# Designing a minibinder against a GIY-YIG domain protein

The starting design was a 63-residue minibinder with three helices and a short strand, modelled against a GIY-YIG domain-containing protein from Actinomycetes.

Target sequence: MPALPGVYVVFRPVDPDDPKALPDFLPTSPAGRFKRRDPSESVEKLQREWVAGAEVLYIGKADAGEGGRRGLKKRLDEYRRFGAGEPVGHWGGRYIWQLADAEQLLVAWRPVLDENPEDVEERLLKDFKRLYGALPFANLWEGRRKKQRNVGG

Starting binder sequence: MKRISALELTEEEMEGFVALAASGAIYTPERQEAEIFYLSEKEGYDKEFLRKLAEKVKEFRAQ

The predicted pose of the binder on its target:
Amino acid sequence: MPALPGVYVVFRPVDPDDPKALPDFLPTSPAGRFKRRDPSESVEKLQREWVAGAEVLYIGKADAGEGGRRGLKKRLDEYRRFGAGEPVGHWGGRYIWQLADAEQLLVAWRPVLDENPEDVEERLLKDFKRLYGALPFANLWEGRRKKQRNVGG
Amino acid sequence: MKRISALELTEEEMEGFVALAASGAIYTPERQEAEIFYLSEKEGYDKEFLRKLAEKVKEFRAQ
């Protein structure tokens, strides 16, 4: 995975015999605390947010950062470390870590060099929303109207 | 999680993947063909492109 800006998609295969089955959720998250916030959500809330039949759980971006020091490699490493309990800043998409099968999740990614990764992420989110009428399961940060005013740039 | 299993996609592949994966069509041949037909008719995707993409993802998952 390169140290380039880009977008990524976290996905979970569905059971072809029961593609709309709810997954098993852990009662508390194994993820790290970030800014003293507990990452855990109630199982009831996670079940309400679940998008039945969708394999895409989270769509995210990685910016180049100051001096090109960030990118996909660093962003996804932060995501993995956060899920493992480290106090690393990847609060977005935290719901996936309460999946009992979180260790089996897959990632698809592409570098984005010729436009802003945020614009590509937005197009992918709009495509998902058009197909399902909702944002992906774990995109509540970027999909919640109140939080959209705090997402600059 | 100690590592991430990751697949690199092109721009067109990423867009097609989100459309296919949103439906769960990648899993069953019958659903795959039905969704590919829908996406071709309503969204303008090339059918053979989507079939190849689905196989690429299936091969990745089988690793």

However plausible they seem, all structures and binding effects described here were computed, not measured.

The binder's strand lay alongside a target strand, making backbone hydrogen bonds to the target's Val107 and Trp109. From the binder's first helix, Met14, Phe17 and Val18 covered a hydrophobic target surface that included Val9, Phe11, Ala108, Leu124 and Phe128. Its third helix rested against the target's Phe11 and Leu106. Each step mutated the template, meaning the best design so far, and was judged against it.

Step 1. Mutating binder Ala21 to Pro was a predicted setback. Ala21, in the first helix, had shared a backbone hydrogen bond with the target's Glu55, and the variant could not be placed reliably on the target. Proline lacks an amide hydrogen and strains helices, so it may have disturbed this stretch of backbone.

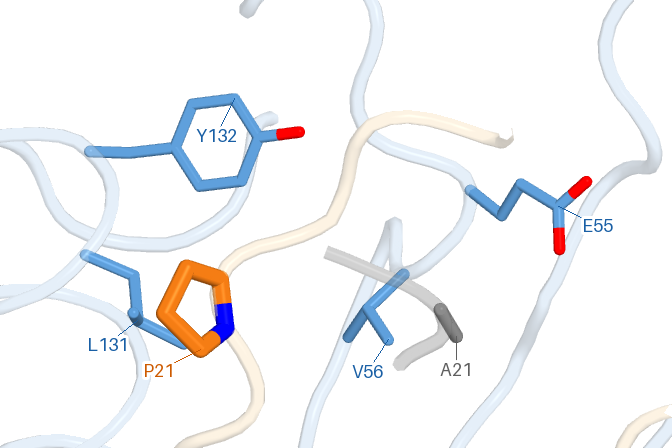
Ala21 to Pro, overlaid on the earlier pose near target Glu55, Val56, Leu131 and Tyr132, with the old side chain gray, the new one orange and target residues blue. Throughout, dashed lines are the polar contacts of just the one model drawn; the text follows the consensus of the predictions, so the two can differ.

Step 2. The outcome of binder Leu7 to Val with Arg31 to Tyr was a large loss in predicted engagement. Leu7 had paired with the target strand, while Arg31, in the second helix, only grazed the target's Pro19. No dependable binding arrangement emerged, and neither mutation could be blamed alone.

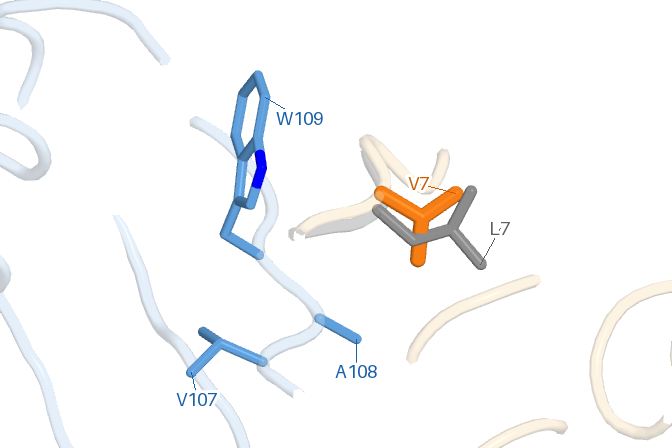
Leu7 to Val beside target Val107, Ala108 and Trp109.

Step 3. Glu11 to Gln with Phe60 to Leu made the binder far less sticky in the prediction. Glu11 had formed salt bridges with target Arg110 and Arg123, and Phe60 had leaned on target Phe11 and Leu106. Losing either the charge or the ring could have mattered, but the variant's placement was too uncertain to tell.

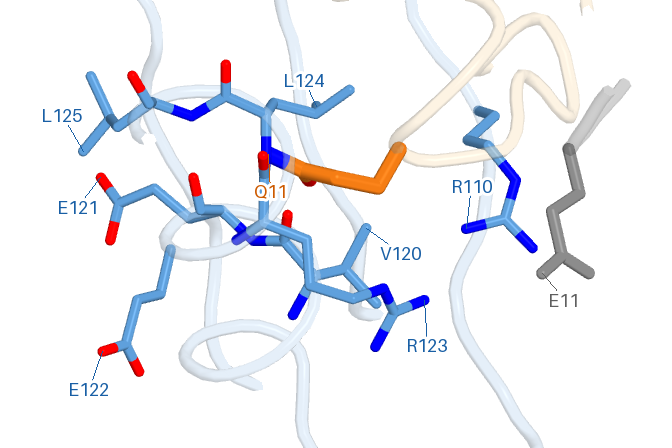
Glu11 to Gln, overlaid on the earlier pose near target Arg110, Arg123 and Leu124.

Step 4. Compared with the template, the binder carrying Ser5 to Phe and Tyr27 to Ile lost predicted affinity. Both sat in loops, Ser5 bonding through its backbone to target Val107 and Tyr27 lying against target Pro13, Pro16 and Glu55. Without a trustworthy model of the new complex, the cause stayed open.

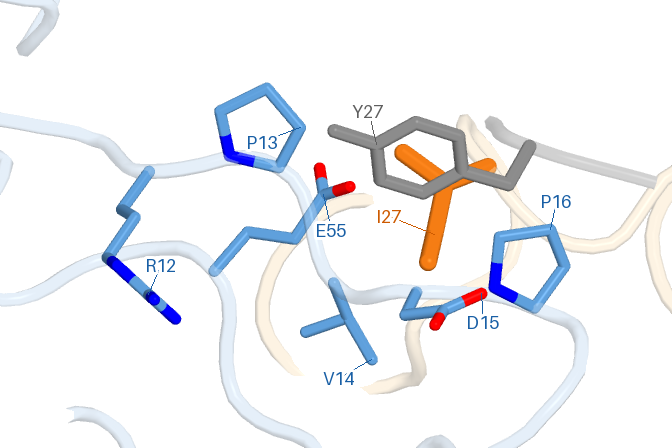
Tyr27 to Ile near target Pro13, Pro16 and Glu55.

Step 5. With binder Leu9 to Val, the complex was predicted to hold less tightly. Just beyond the strand, Leu9 had touched target Ala108 and bonded to the backbone of Trp109. The shorter, beta-branched valine may have fitted this junction poorly, though its own contacts could not be established.

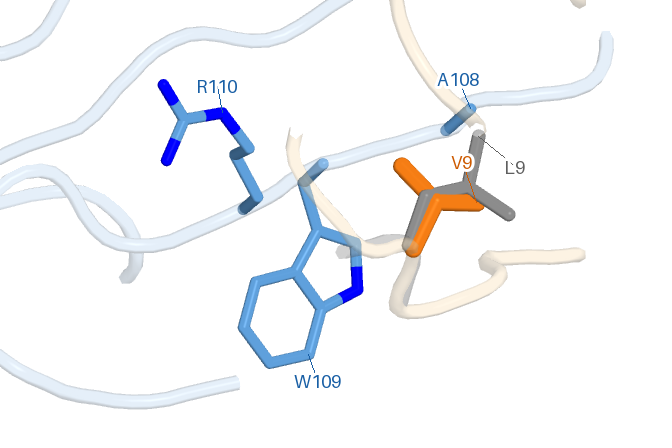
Leu9 to Val beside target Ala108, Trp109 and Arg110.

Step 6. Binder Leu7 to Ile with Tyr38 to Arg was a large predicted improvement, and both entered the template. Ile7 kept the strand's hydrogen bonds and added contact with target Ala108. Binder Ala6 now met target Val107, and binder Ile26 and Tyr27 gained backbone hydrogen bonds to target Glu55, although binder Ala22 stopped resting on target Tyr132. Isoleucine favors strands and may have improved the fit. Position 38, in the second helix, made no lasting target contact before or after, but an indirect contribution remained possible.

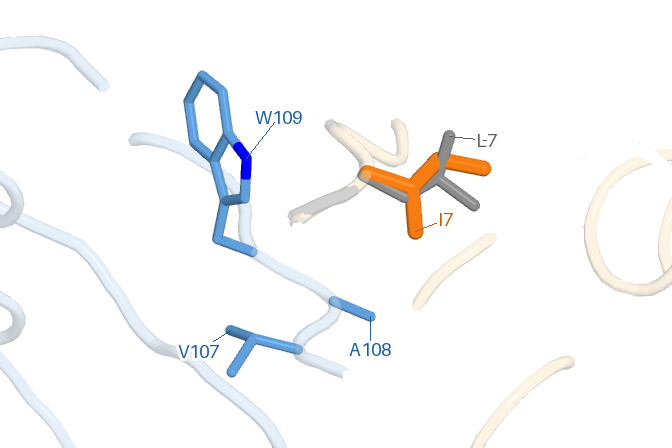
Leu7 to Ile beside target Val107, Ala108 and Trp109.

Step 7. For binder Glu43 to Tyr, the computed outcome was a large loss of engagement. This second-helix glutamate had formed a salt bridge with target Arg130 and touched Leu131. Tyrosine touched both but could not pair charges, which probably hurt. The binder's two new hydrogen bonds to target Glu55 also disappeared, while contacts with Tyr132 returned.

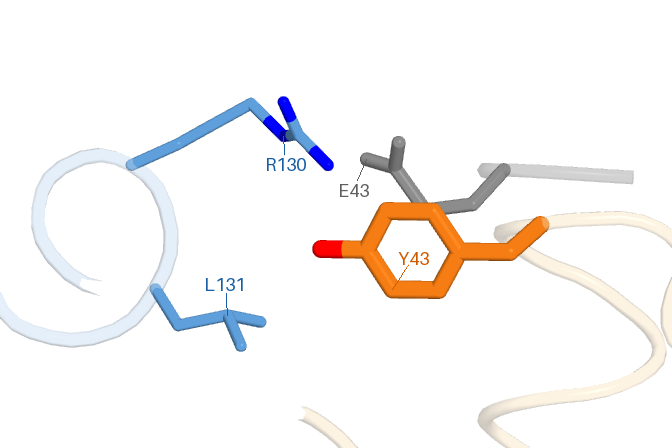
Glu43 to Tyr next to target Arg130 and Leu131.

Step 8. Thr28 to Val left the binder much less sticky toward the target, as modelled. In the template, this loop threonine lay against target Pro19. Valine has a similar shape but no hydroxyl, suggesting that the polar group mattered, though no reliable complex was available to show how.

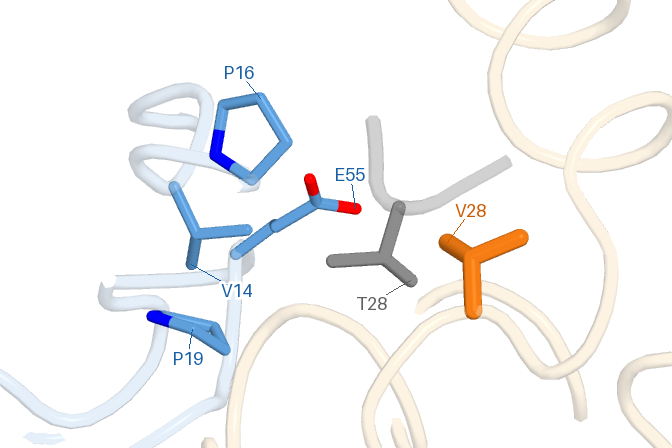
Thr28 to Val, overlaid on the earlier pose near target Pro16, Pro19 and Glu55.

Step 9. Against the template, the binder carrying Ala6 to Ser and Ile7 to Leu showed a large drop in predicted affinity. Ser6 stayed on target Val107 and added a hydrogen bond to Trp109, but Leu7 lost touch with target Ala108, as did binder Thr28 with target Pro19. Since Arg38 remained, this supported a role for Ile7, although the serine could have shared the blame.

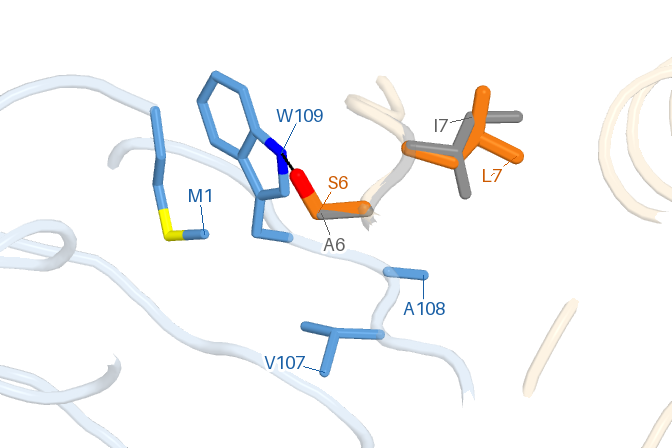
Ala6 to Ser and Ile7 to Leu along target Val107, Ala108 and Trp109.

Step 10. The binder with Tyr27 to Phe was predicted to bind more tightly, and it became the template. Phe27 kept the contacts with target Pro13 and Glu55, including the backbone hydrogen bond, and also reached Phe11. Shedding the hydroxyl plausibly let the ring settle against this hydrophobic patch.

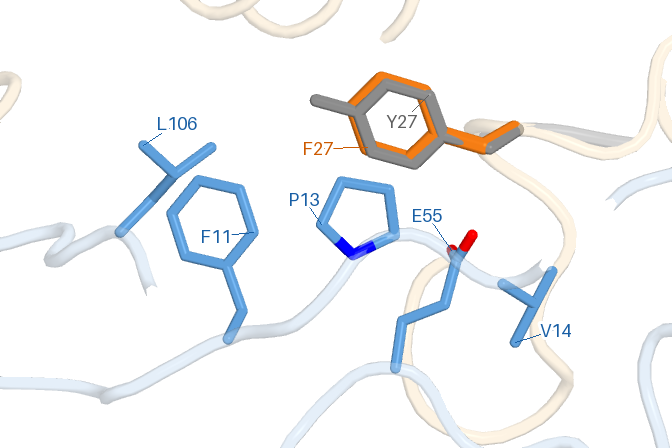
Tyr27 to Phe among target Phe11, Pro13, Glu55 and Leu106.

Step 11. Binder Ala25 to Asn came out as a computed setback. Either residue only brushed target Glu55 from its loop, and binder Ala22 regained contact with target Tyr132. The contacts did not explain the loss.

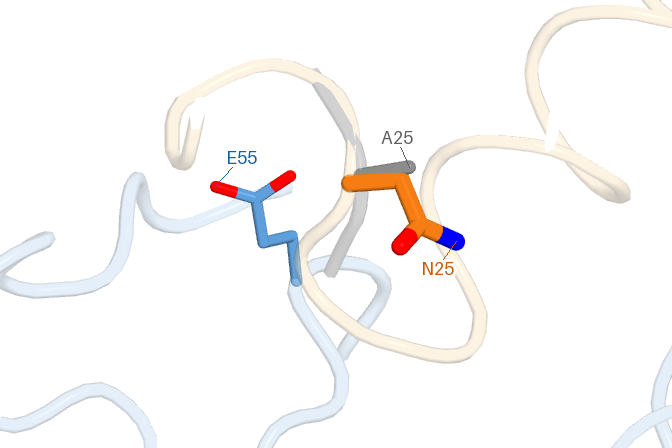
Ala25 to Asn near target Glu55.

Step 12. The result of binder Ser5 to Thr with Phe27 to Met was weaker predicted engagement. Thr5 kept its backbone bond to target Val107 and added contact with Leu106. Met27, however, gave up target Phe11, Pro13 and Glu55 and merely skimmed Val14 and Pro16. A flexible chain seemed a poor substitute for the flat ring, though it was not tested alone.

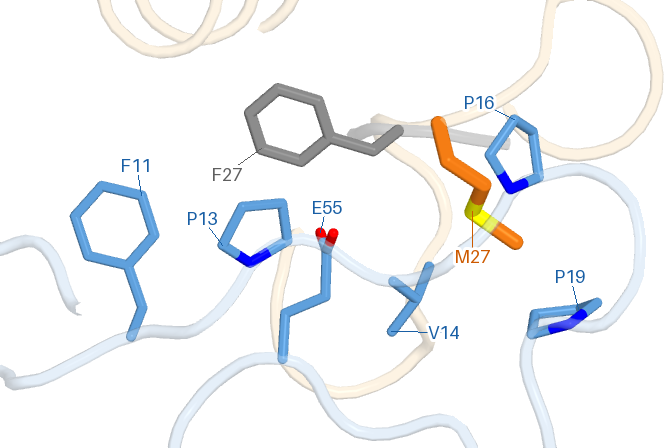
Phe27 to Met near target Phe11, Pro13, Val14, Pro16 and Glu55.

Step 13. Ile4 to Thr with Ile7 to Val sharply reduced the binder's predicted stickiness. Ile4, in the opening loop, had nestled against target Leu76, Arg80 and Val107, whereas the smaller, polar threonine found no steady partner. Val7 preserved the contacts of Ile7, making lost hydrophobic burial at position 4 the likelier cause.

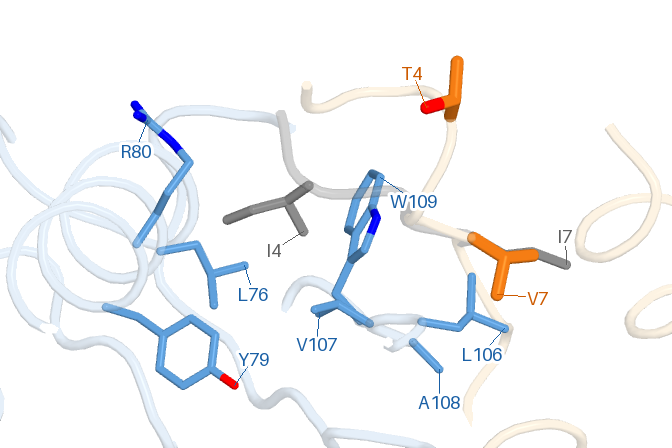
Ile4 to Thr and Ile7 to Val with target Leu76, Arg80, Val107, Ala108 and Trp109.

Step 14. Relative to the template, the binder carrying Phe60 to Tyr showed a large loss of computed affinity. The third-helix ring had pressed against target Phe11 and Leu106, but tyrosine kept only a glancing contact with Leu106. Its hydroxyl was probably costly to bury among these nonpolar side chains.

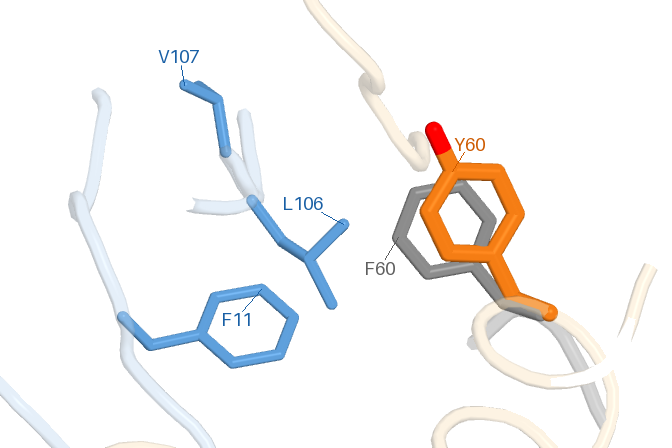
Phe60 to Tyr beside target Phe11, Leu106 and Val107.

Step 15. With binder Met1 to Phe and Phe27 to Ile, the complex was expected to hold far less tightly. The first residue stayed on target Trp97 but traded Arg80 and Glu103 for Tyr79, Val107 and a backbone bond to Ala102. Ile27 shifted from target Phe11, Pro13 and Glu55 to Val14 and Pro16, and binder Ile26 lost its bond to Glu55. Loosening that loop may have outweighed gains such as a salt bridge from binder Arg61 to target Glu55, but the mutations' effects could not be separated.

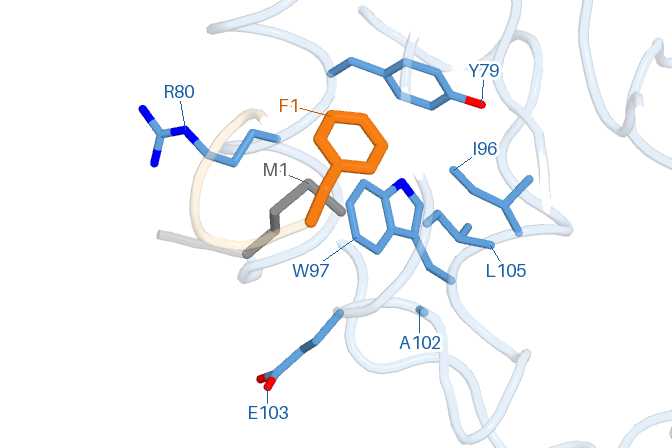
Met1 to Phe among target Tyr79, Arg80, Trp97, Ala102 and Glu103.

Step 16. Binder Ser23 to Leu was a predicted improvement and was kept. This first-helix serine had scarcely reached target Gly53, whereas leucine lay against target Leu131. Binder Val18 and Ala21 also gained contact with target Leu124 and Glu55, respectively. The added nonpolar contact apparently outweighed a lost backbone bond between binder Gly24 and target Gly53.

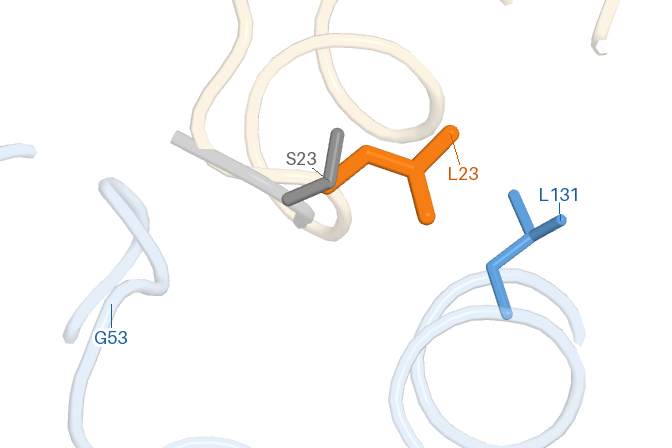
Ser23 to Leu with target Gly53 and Leu131.

The best design came from step 16 and carried Leu7 to Ile, Ser23 to Leu, Tyr27 to Phe and Tyr38 to Arg. It was predicted to bind far better than the starting design, with a confidently modelled interface.

Final binder sequence: MKRISAIELTEEEMEGFVALAALGAIFTPERQEAEIFRLSEKEGYDKEFLRKLAEKVKEFRAQ

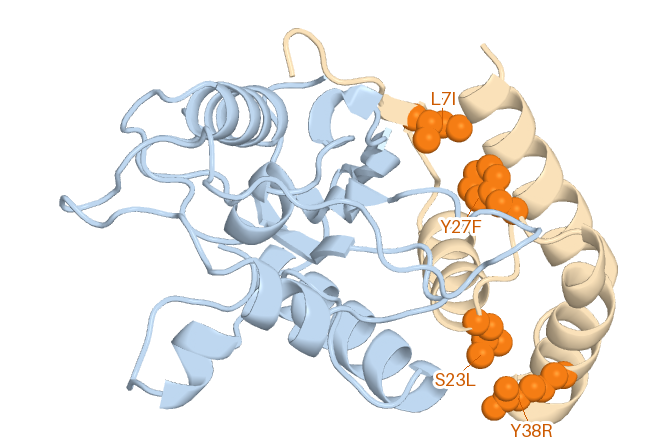
The whole final complex, with the target pale blue, the binder pale orange and side chains that differ from the start as orange spheres.

For this target, the predictions favored a binder strand paired with target Val107 and Trp109, supported by hydrophobic side chains: leucine at binder position 9 and, judging from paired mutations, isoleucine at 4 and 7. They also favored phenylalanine at binder positions 27 and 60 around target Phe11, leucine at 23 against target Leu131, and glutamate at 43 opposite target Arg130. Binder Met14, Phe17 and Val18 covered the central hydrophobic surface, though they were never varied.

The predictions disfavored tyrosine at binder positions 43 and 60, proline at 21, asparagine at 25 and valine at 9 or 28. Variants with a polar residue at 4 or no ring at 27 also fared worse, always alongside a second mutation. Greater hydrophobicity alone was not enough: it seemed to pay where a side chain reached a nonpolar target patch while leaving the strand pairing and the Arg130 salt bridge intact.